Biochemist: The target is a LysR family transcriptional regulator substrate-binding protein from Cohnella sp.

Target sequence: MPLYTEEFAVAVSRSSEWSAHSHIYLKELKDLSLVLFPNNHHCRKLINSYCEDQGFDLKPVIETSAMISLKRLVKNNIGGTVLPRTVLQTWDDRYYHIVSLVEPTPERDIGIVYRSDKFLGQAGKRFISSVQERFK

Starting nanobody, numbered sequentially along the chain: EVQLVESGGGLVQPGGSLRLSCAASGRTSSIYAMGWFRQAPGQEREFVALINWDSGITDYSDSAKGRFTISRDNAKNTVYLQMNSLKPEDTGVYFCAAFVKGTRPFGYWGQGTQVTVSS

Predicted starting complex, target first:
Amino acid sequence: MPLYTEEFAVAVSRSSEWSAHSHIYLKELKDLSLVLFPNNHHCRKLINSYCEDQGFDLKPVIETSAMISLKRLVKNNIGGTVLPRTVLQTWDDRYYHIVSLVEPTPERDIGIVYRSDKFLGQAGKRFISSVQERFK
Amino acid sequence: EVQLVESGGGLVQPGGSLRLSCAASGRTSSIYAMGWFRQAPGQEREFVALINWDSGITDYSDSAKGRFTISRDNAKNTVYLQMNSLKPEDTGVYFCAAFVKGTRPFGYWGQGTQVTVSS
Repeated sequence: MPLYTEEFAVAVSRSSEWSAHSHIYLKELKDLSLVLFPNNHHCRKLINSYCEDQGFDLKPVIETSAMISLKRLVKNNIGGTVLPRTVLQTWDDRYYHIVSLVEPTPERDIGIVYRSDKFLGQAGKRFISSVQERFK
Repeated sequence: EVQLVESGGGLVQPGGSLRLSCAASGRTSSIYAMGWFRQAPGQEREFVALINWDSGITDYSDSAKGRFTISRDNAKNTVYLQMNSLKPEDTGVYFCAAFVKGTRPFGYWGQGTQVTVSS
């Protein structure tokens, strides 16, 4: 049950040569130094599938599962990263720049999953309605 | 095209010090940063310290700040990690990394050196 579509973008250091660009084409990712989550991470799997459709694989300079480490490596211009724009928008814009990823823009649907065979009390019904109203 | 050899690991008591070294050889002219990462058993490899090769600007993990110092010797293509006030949670294998620019950016890693902090 989708609520909205979430696009992915690139974050780079403010000191990156890419920080002056308004966008990056998906196929250009093969030429960037990248810091990424490992292949078993859902964000990484999505980006991998888009790149595979374009005929290339991502080869990051480093993989890390820790968000704190990933942010530090990007801040220090070790490489850019690819994450949902909503995540990147929380990062300190004194150190980071968000660059649009285009042709194509990787996207995923975000939704609520619940068991329909369970009885939903009034609190559960209000929670689901509240979430749906917030993302209209 | 870049080989990294770590040294300086060992067994030390809490509060002790160690100095790690990482010598880079091969096509070192394209290195733009070097750093130290560590991995404890059953844990993921984590960032410890980083030095930008040209600017000399450094950064540290929160756990390393104030206790560890990364430095470099450009003439020897060597990076060092001075580790002071060591704690048992610093135990792990310490890996050196070198990040290389060019037509295909790449990260090179050493085989690691064991650091054990135990009473």

Structural biologist: All the structures and changes in binding discussed here come from computation, not measurement.

Biochemist: What does L50F+G107K do to the nanobody?

Structural biologist: Predicted affinity decreases sharply, and the mutant has no reliable pose. In the parent sequence, L50 in CDR2 rests against the target's N76 and I78, while G107 in CDR3 only grazes the target's V61. Both substitutions add bulk and one adds charge, so either could be responsible.

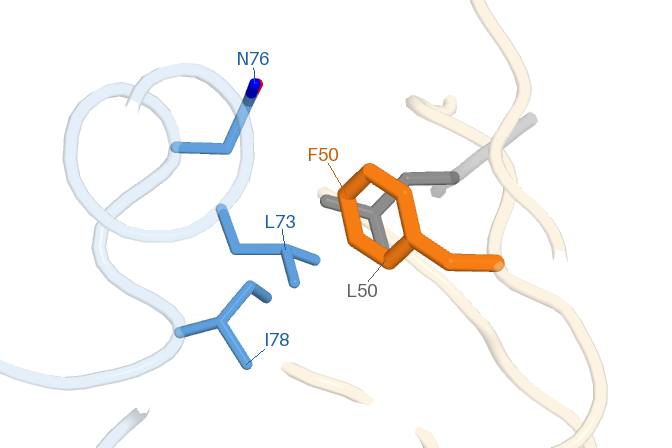
L50F beside target residues L73, N76 and I78, with the old side chain in gray, the new one in orange and the target's residues in blue. Here and below, any dashes link polar atoms that lie close in one sampled model; the text counts only contacts that most of the models share.

Biochemist: What about F99Y, in CDR3?

Structural biologist: It brings a large decrease in predicted affinity, with no dependable model of the complex. The nanobody's F99 sits against a hydrophobic patch formed by the target's V61, I62 and I78. Tyrosine adds only a hydroxyl, but that group may not fit, or may be buried without a hydrogen-bonding partner.

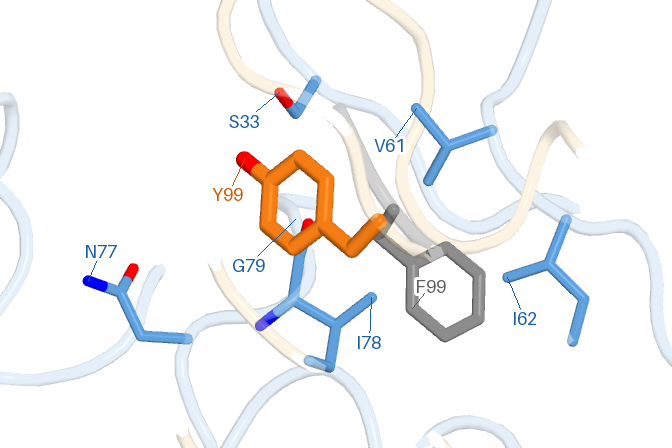
F99Y laid onto the parent's pose, near target residues V61, I62 and I78.

Biochemist: How does F106M fare?

Structural biologist: Predicted affinity increases, and this mutant becomes the parent sequence. Phenylalanine and methionine alike make only glancing contact with the target's V61 from this CDR3 position, so the contacts do not explain the gain.

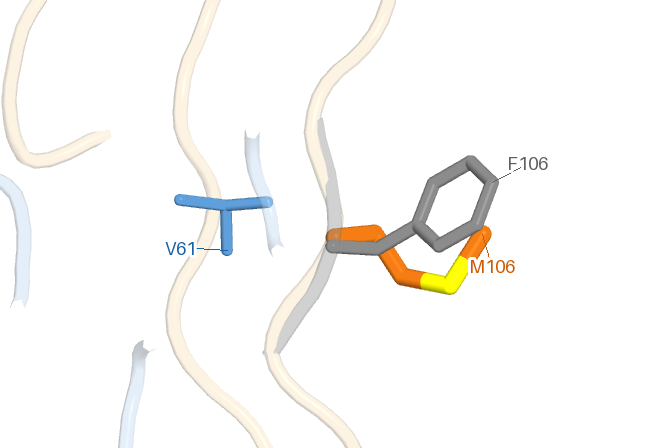
F106M near the target's V61.

Biochemist: And A33F+L50I on that background?

Structural biologist: Predicted affinity decreases steeply. A33 in CDR1 hardly reaches the target's I78, whereas F33 lies against both N76 and I78, the same target residues that position 50 covers as leucine or isoleucine. Meanwhile, the nanobody's Y32 loses its hydrogen bond to the target's S33 and its packing against I78. The new ring may crowd an occupied surface and displace its neighbor, though this mutant cannot separate the two substitutions.

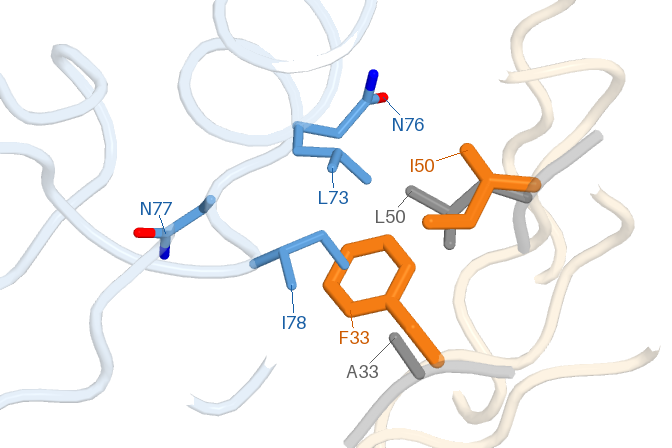
A33F+L50I with target residues L73, N76, N77 and I78.

Biochemist: What happens with P105G, in CDR3?

Structural biologist: Predicted affinity is essentially unchanged, so the parent sequence stays. Proline leans on the target's S33, and glycine replaces that contact with a backbone hydrogen bond to the same residue. In the nanobody's framework, F47 gains packing against the target's S69, and K65 is no longer close to the like charge of the target's R72. However, the nanobody's Y32 loses its hydrogen bond to S33, and the gains and losses may simply cancel.

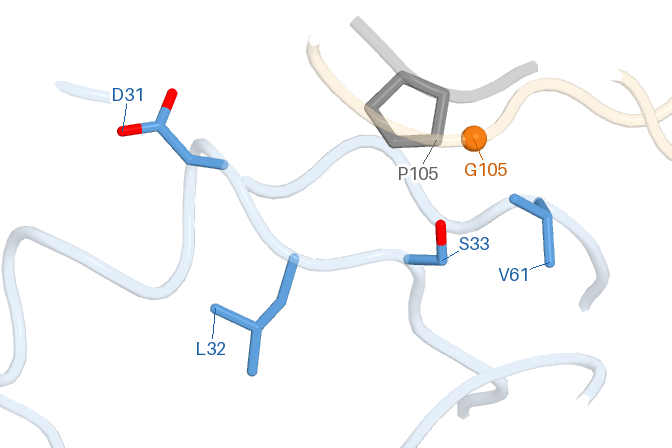
P105G with target residues D31, L32, S33 and V61.

Biochemist: Back at position 99, what does F99S do?

Structural biologist: The decrease in predicted affinity is large, and the nanobody cannot be placed with confidence. Serine is small and polar, so it would probably leave the target's V61, I62 and I78 uncovered. Together with the tyrosine result, this suggests that the patch needs a nonpolar partner of the right size.

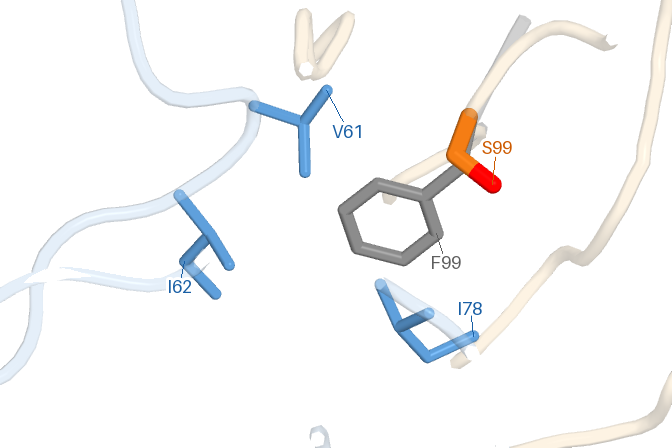
F99S laid onto the parent's pose, with target residues V61, I62 and I78.

Biochemist: What is the outcome for L50G?

Structural biologist: Predicted affinity decreases greatly, again without a trustworthy pose. Glycine removes the side chain that lies against the target's N76 and I78, and it also makes the backbone more flexible. As this substitution comes alone, it suggests that the nanobody depends on having that space filled.

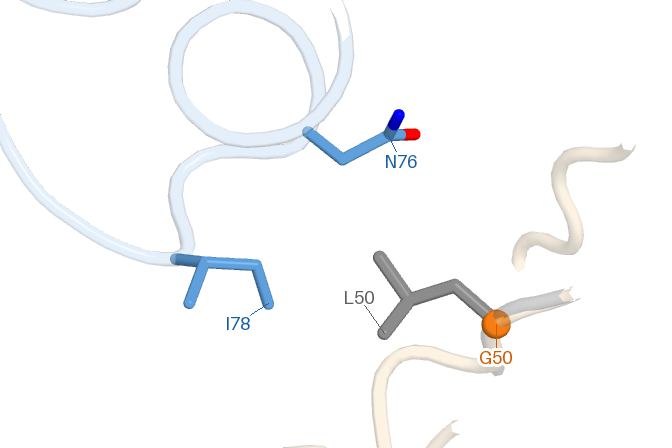
L50G laid onto the parent's pose, beside target residues N76 and I78.

Biochemist: How about P105L?

Structural biologist: Here predicted affinity increases, giving a new parent sequence that carries F106M+P105L. Where proline rests only on the target's S33, leucine makes a backbone hydrogen bond to S33 and reaches the target's V61 and I78. The nanobody's R104 also settles against the target's D31 and L32, and its F47 against S69, although its Y32 gives up hydrogen bonds to S33 and the backbone of I78. Glycine makes the backbone bond too, without a net benefit, so the gain plausibly comes from leucine's side chain covering more of the hydrophobic patch.

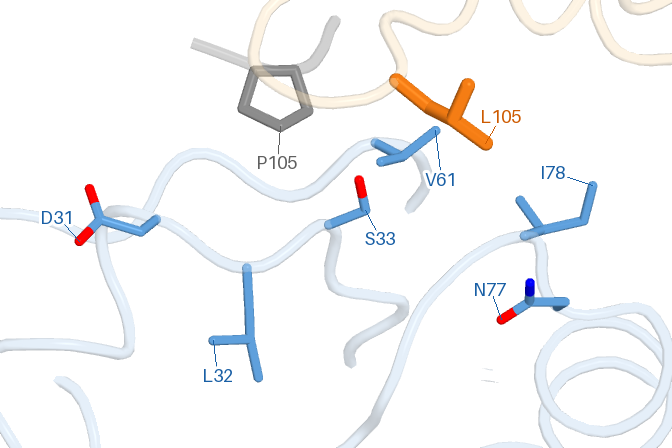
P105L among target residues D31, L32, S33, V61, N77 and I78.

Biochemist: What does L50I+G107A give?

Structural biologist: An increase in predicted affinity, so both substitutions join the parent sequence. I50 keeps leucine's contacts with the target's N76 and I78, while the methyl group of A107 turns a marginal contact with the target's V61 into real packing. The nanobody's D59 gains a salt bridge to the target's K75, and its F99 loses contact with I62. Neither substitution can take the credit alone. Still, isoleucine is evidently tolerated here, which points to A33F as the likelier problem in A33F+L50I.

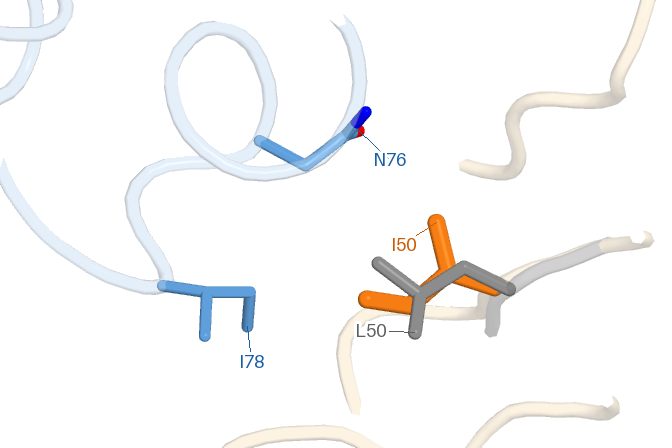
L50I beside target residues N76 and I78.

Biochemist: What about R104K, in CDR3?

Structural biologist: Predicted affinity holds about level, and arginine stays. R104 hydrogen-bonds to the backbone of the target's K30 and K59 and lies along its D31, L32 and S33. Lysine keeps the positive charge, the packing and the bond to K30, but loses the bond to K59, which therefore seems to contribute little.

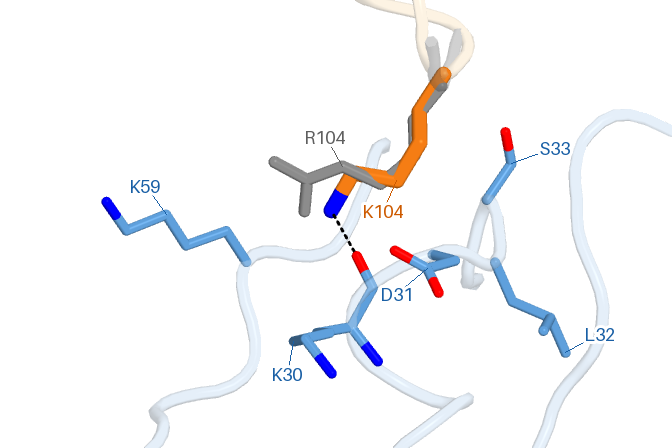
R104K with target residues K30, D31, L32, S33 and K59.

Biochemist: How does I50V+L105I compare with the parent sequence?

Structural biologist: Its predicted affinity decreases. The shorter V50 still touches the target's N76 but no longer reaches I78. I105 keeps leucine's backbone bond to the target's S33 and its packing against S33, V61 and I78. Elsewhere in the nanobody, R104 loses its contact with S33, and Y32 gains a hydrogen bond to the backbone of the target's N77. The lost reach at position 50 is a plausible cause, but isoleucine's branching next to the backbone at 105 could matter too.

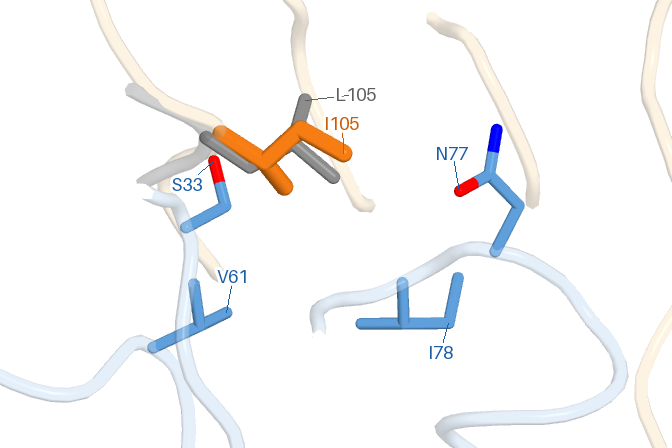
L105I with target residues S33, V61, N77 and I78.

Biochemist: And F99L+L105V?

Structural biologist: Predicted affinity decreases by a wide margin, and no convincing pose emerges. In the parent sequence, F99 and L105 both cover the target's V61 and I78. The replacements are still hydrophobic but smaller, so they may leave that shared surface poorly filled. How much each contributes is unresolved.

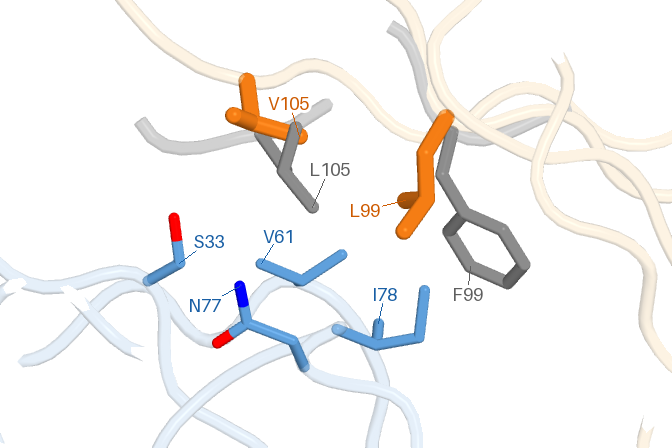
F99L+L105V laid onto the parent's pose, with target residues S33, V61, N77 and I78.

Biochemist: What does Y32F do in CDR1?

Structural biologist: It makes little difference to predicted affinity and is not carried forward. Phenylalanine loses tyrosine's hydrogen bond to the target's N77, but the ring still lies against N77 and I78. The hydroxyl appears dispensable, perhaps because water can satisfy the same partner.

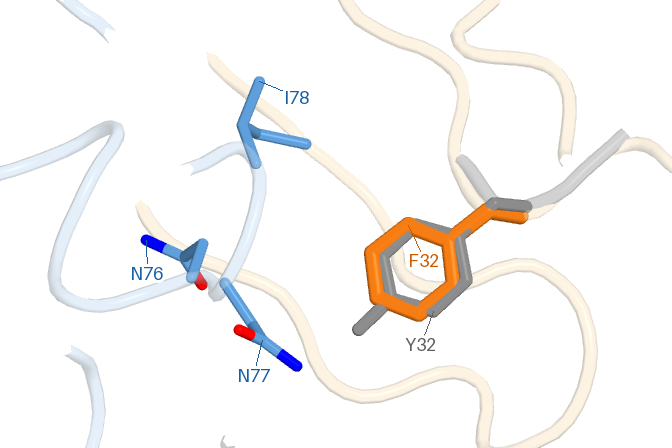
Y32F beside target residues N76, N77 and I78.

Biochemist: What happens with R104L?

Structural biologist: Predicted affinity stays about the same, and the parent sequence stands. Leucine gives up arginine's hydrogen bonds to the backbone of the target's K30 and K59, as well as its contact with S33, yet still rests on D31 and L32. Neither the charge nor those bonds seem essential at this position.

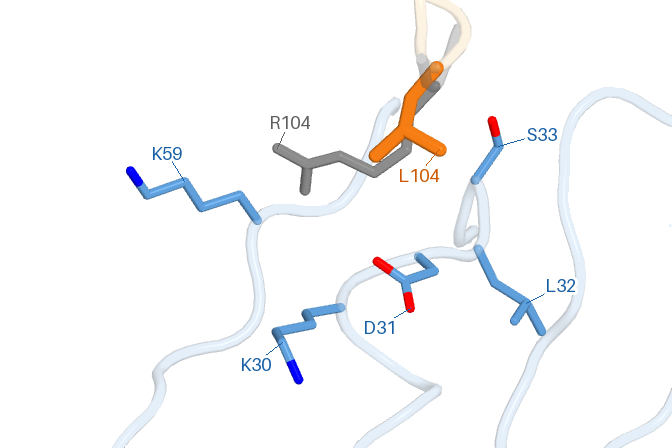
R104L with target residues K30, D31, L32, S33 and K59.

Biochemist: And R104F?

Structural biologist: Predicted affinity decreases with this one, so arginine remains. The ring lies against the target's K30, D31 and L32, without arginine's hydrogen bonds or its contact with S33. Leucine lacks those as well at no evident cost, so their loss is not a sufficient explanation. A broad, rigid ring may fit this stretch of the target less well than an aliphatic chain does.

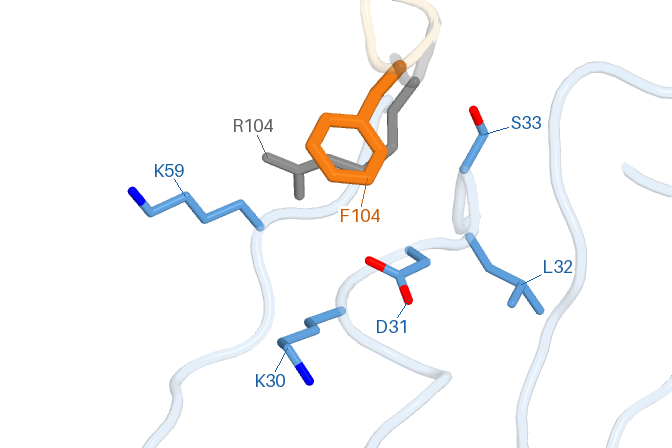
R104F with target residues K30, D31, L32, S33 and K59.

Biochemist: Which design comes out best overall?

Structural biologist: The one carrying L50I+P105L+F106M+G107A. Its predicted affinity increases greatly over that of the starting nanobody, and its interface is modelled with confidence.

Final sequence: EVQLVESGGGLVQPGGSLRLSCAASGRTSSIYAMGWFRQAPGQEREFVAIINWDSGITDYSDSAKGRFTISRDNAKNTVYLQMNSLKPEDTGVYFCAAFVKGTRLMAYWGQGTQVTVSS

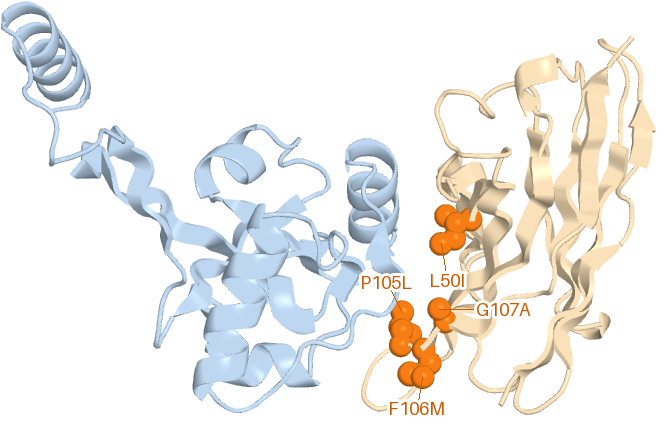
The whole final complex, with the target in pale blue, the nanobody in pale orange and the side chains that differ from the start as orange spheres.

Biochemist: So what does this target want from a binder?

Structural biologist: Above all, the predictions favor well-fitted nonpolar cover for the target's V61 and I78. On the nanobody, that means phenylalanine at 99, leucine at 105 and leucine or isoleucine at 50, with I50 favored in combination with alanine at 107. Methionine is preferred to phenylalanine at 106, for reasons the contacts do not reveal. Position 32 accepts tyrosine or phenylalanine, and 104 accepts arginine, lysine or leucine.

Around this center, the nanobody's F37, F47 and W109 together cover the target's I62, S69 and L73, and its E44 hydrogen-bonds to S65. Its D59 forms salt bridges with the target's R72 and K75, and its D62 with R72. These hydrophobic and acidic side chains suit their partners in the model, though no mutant tests them.

The predictions argue against tyrosine or serine at the nanobody's position 99, glycine at 50 and phenylalanine at 104. With less certainty, since the evidence comes from paired substitutions, they also disfavor adding bulk with A33F, L50F or G107K, and trimming the side chains at 50, 99 or 105.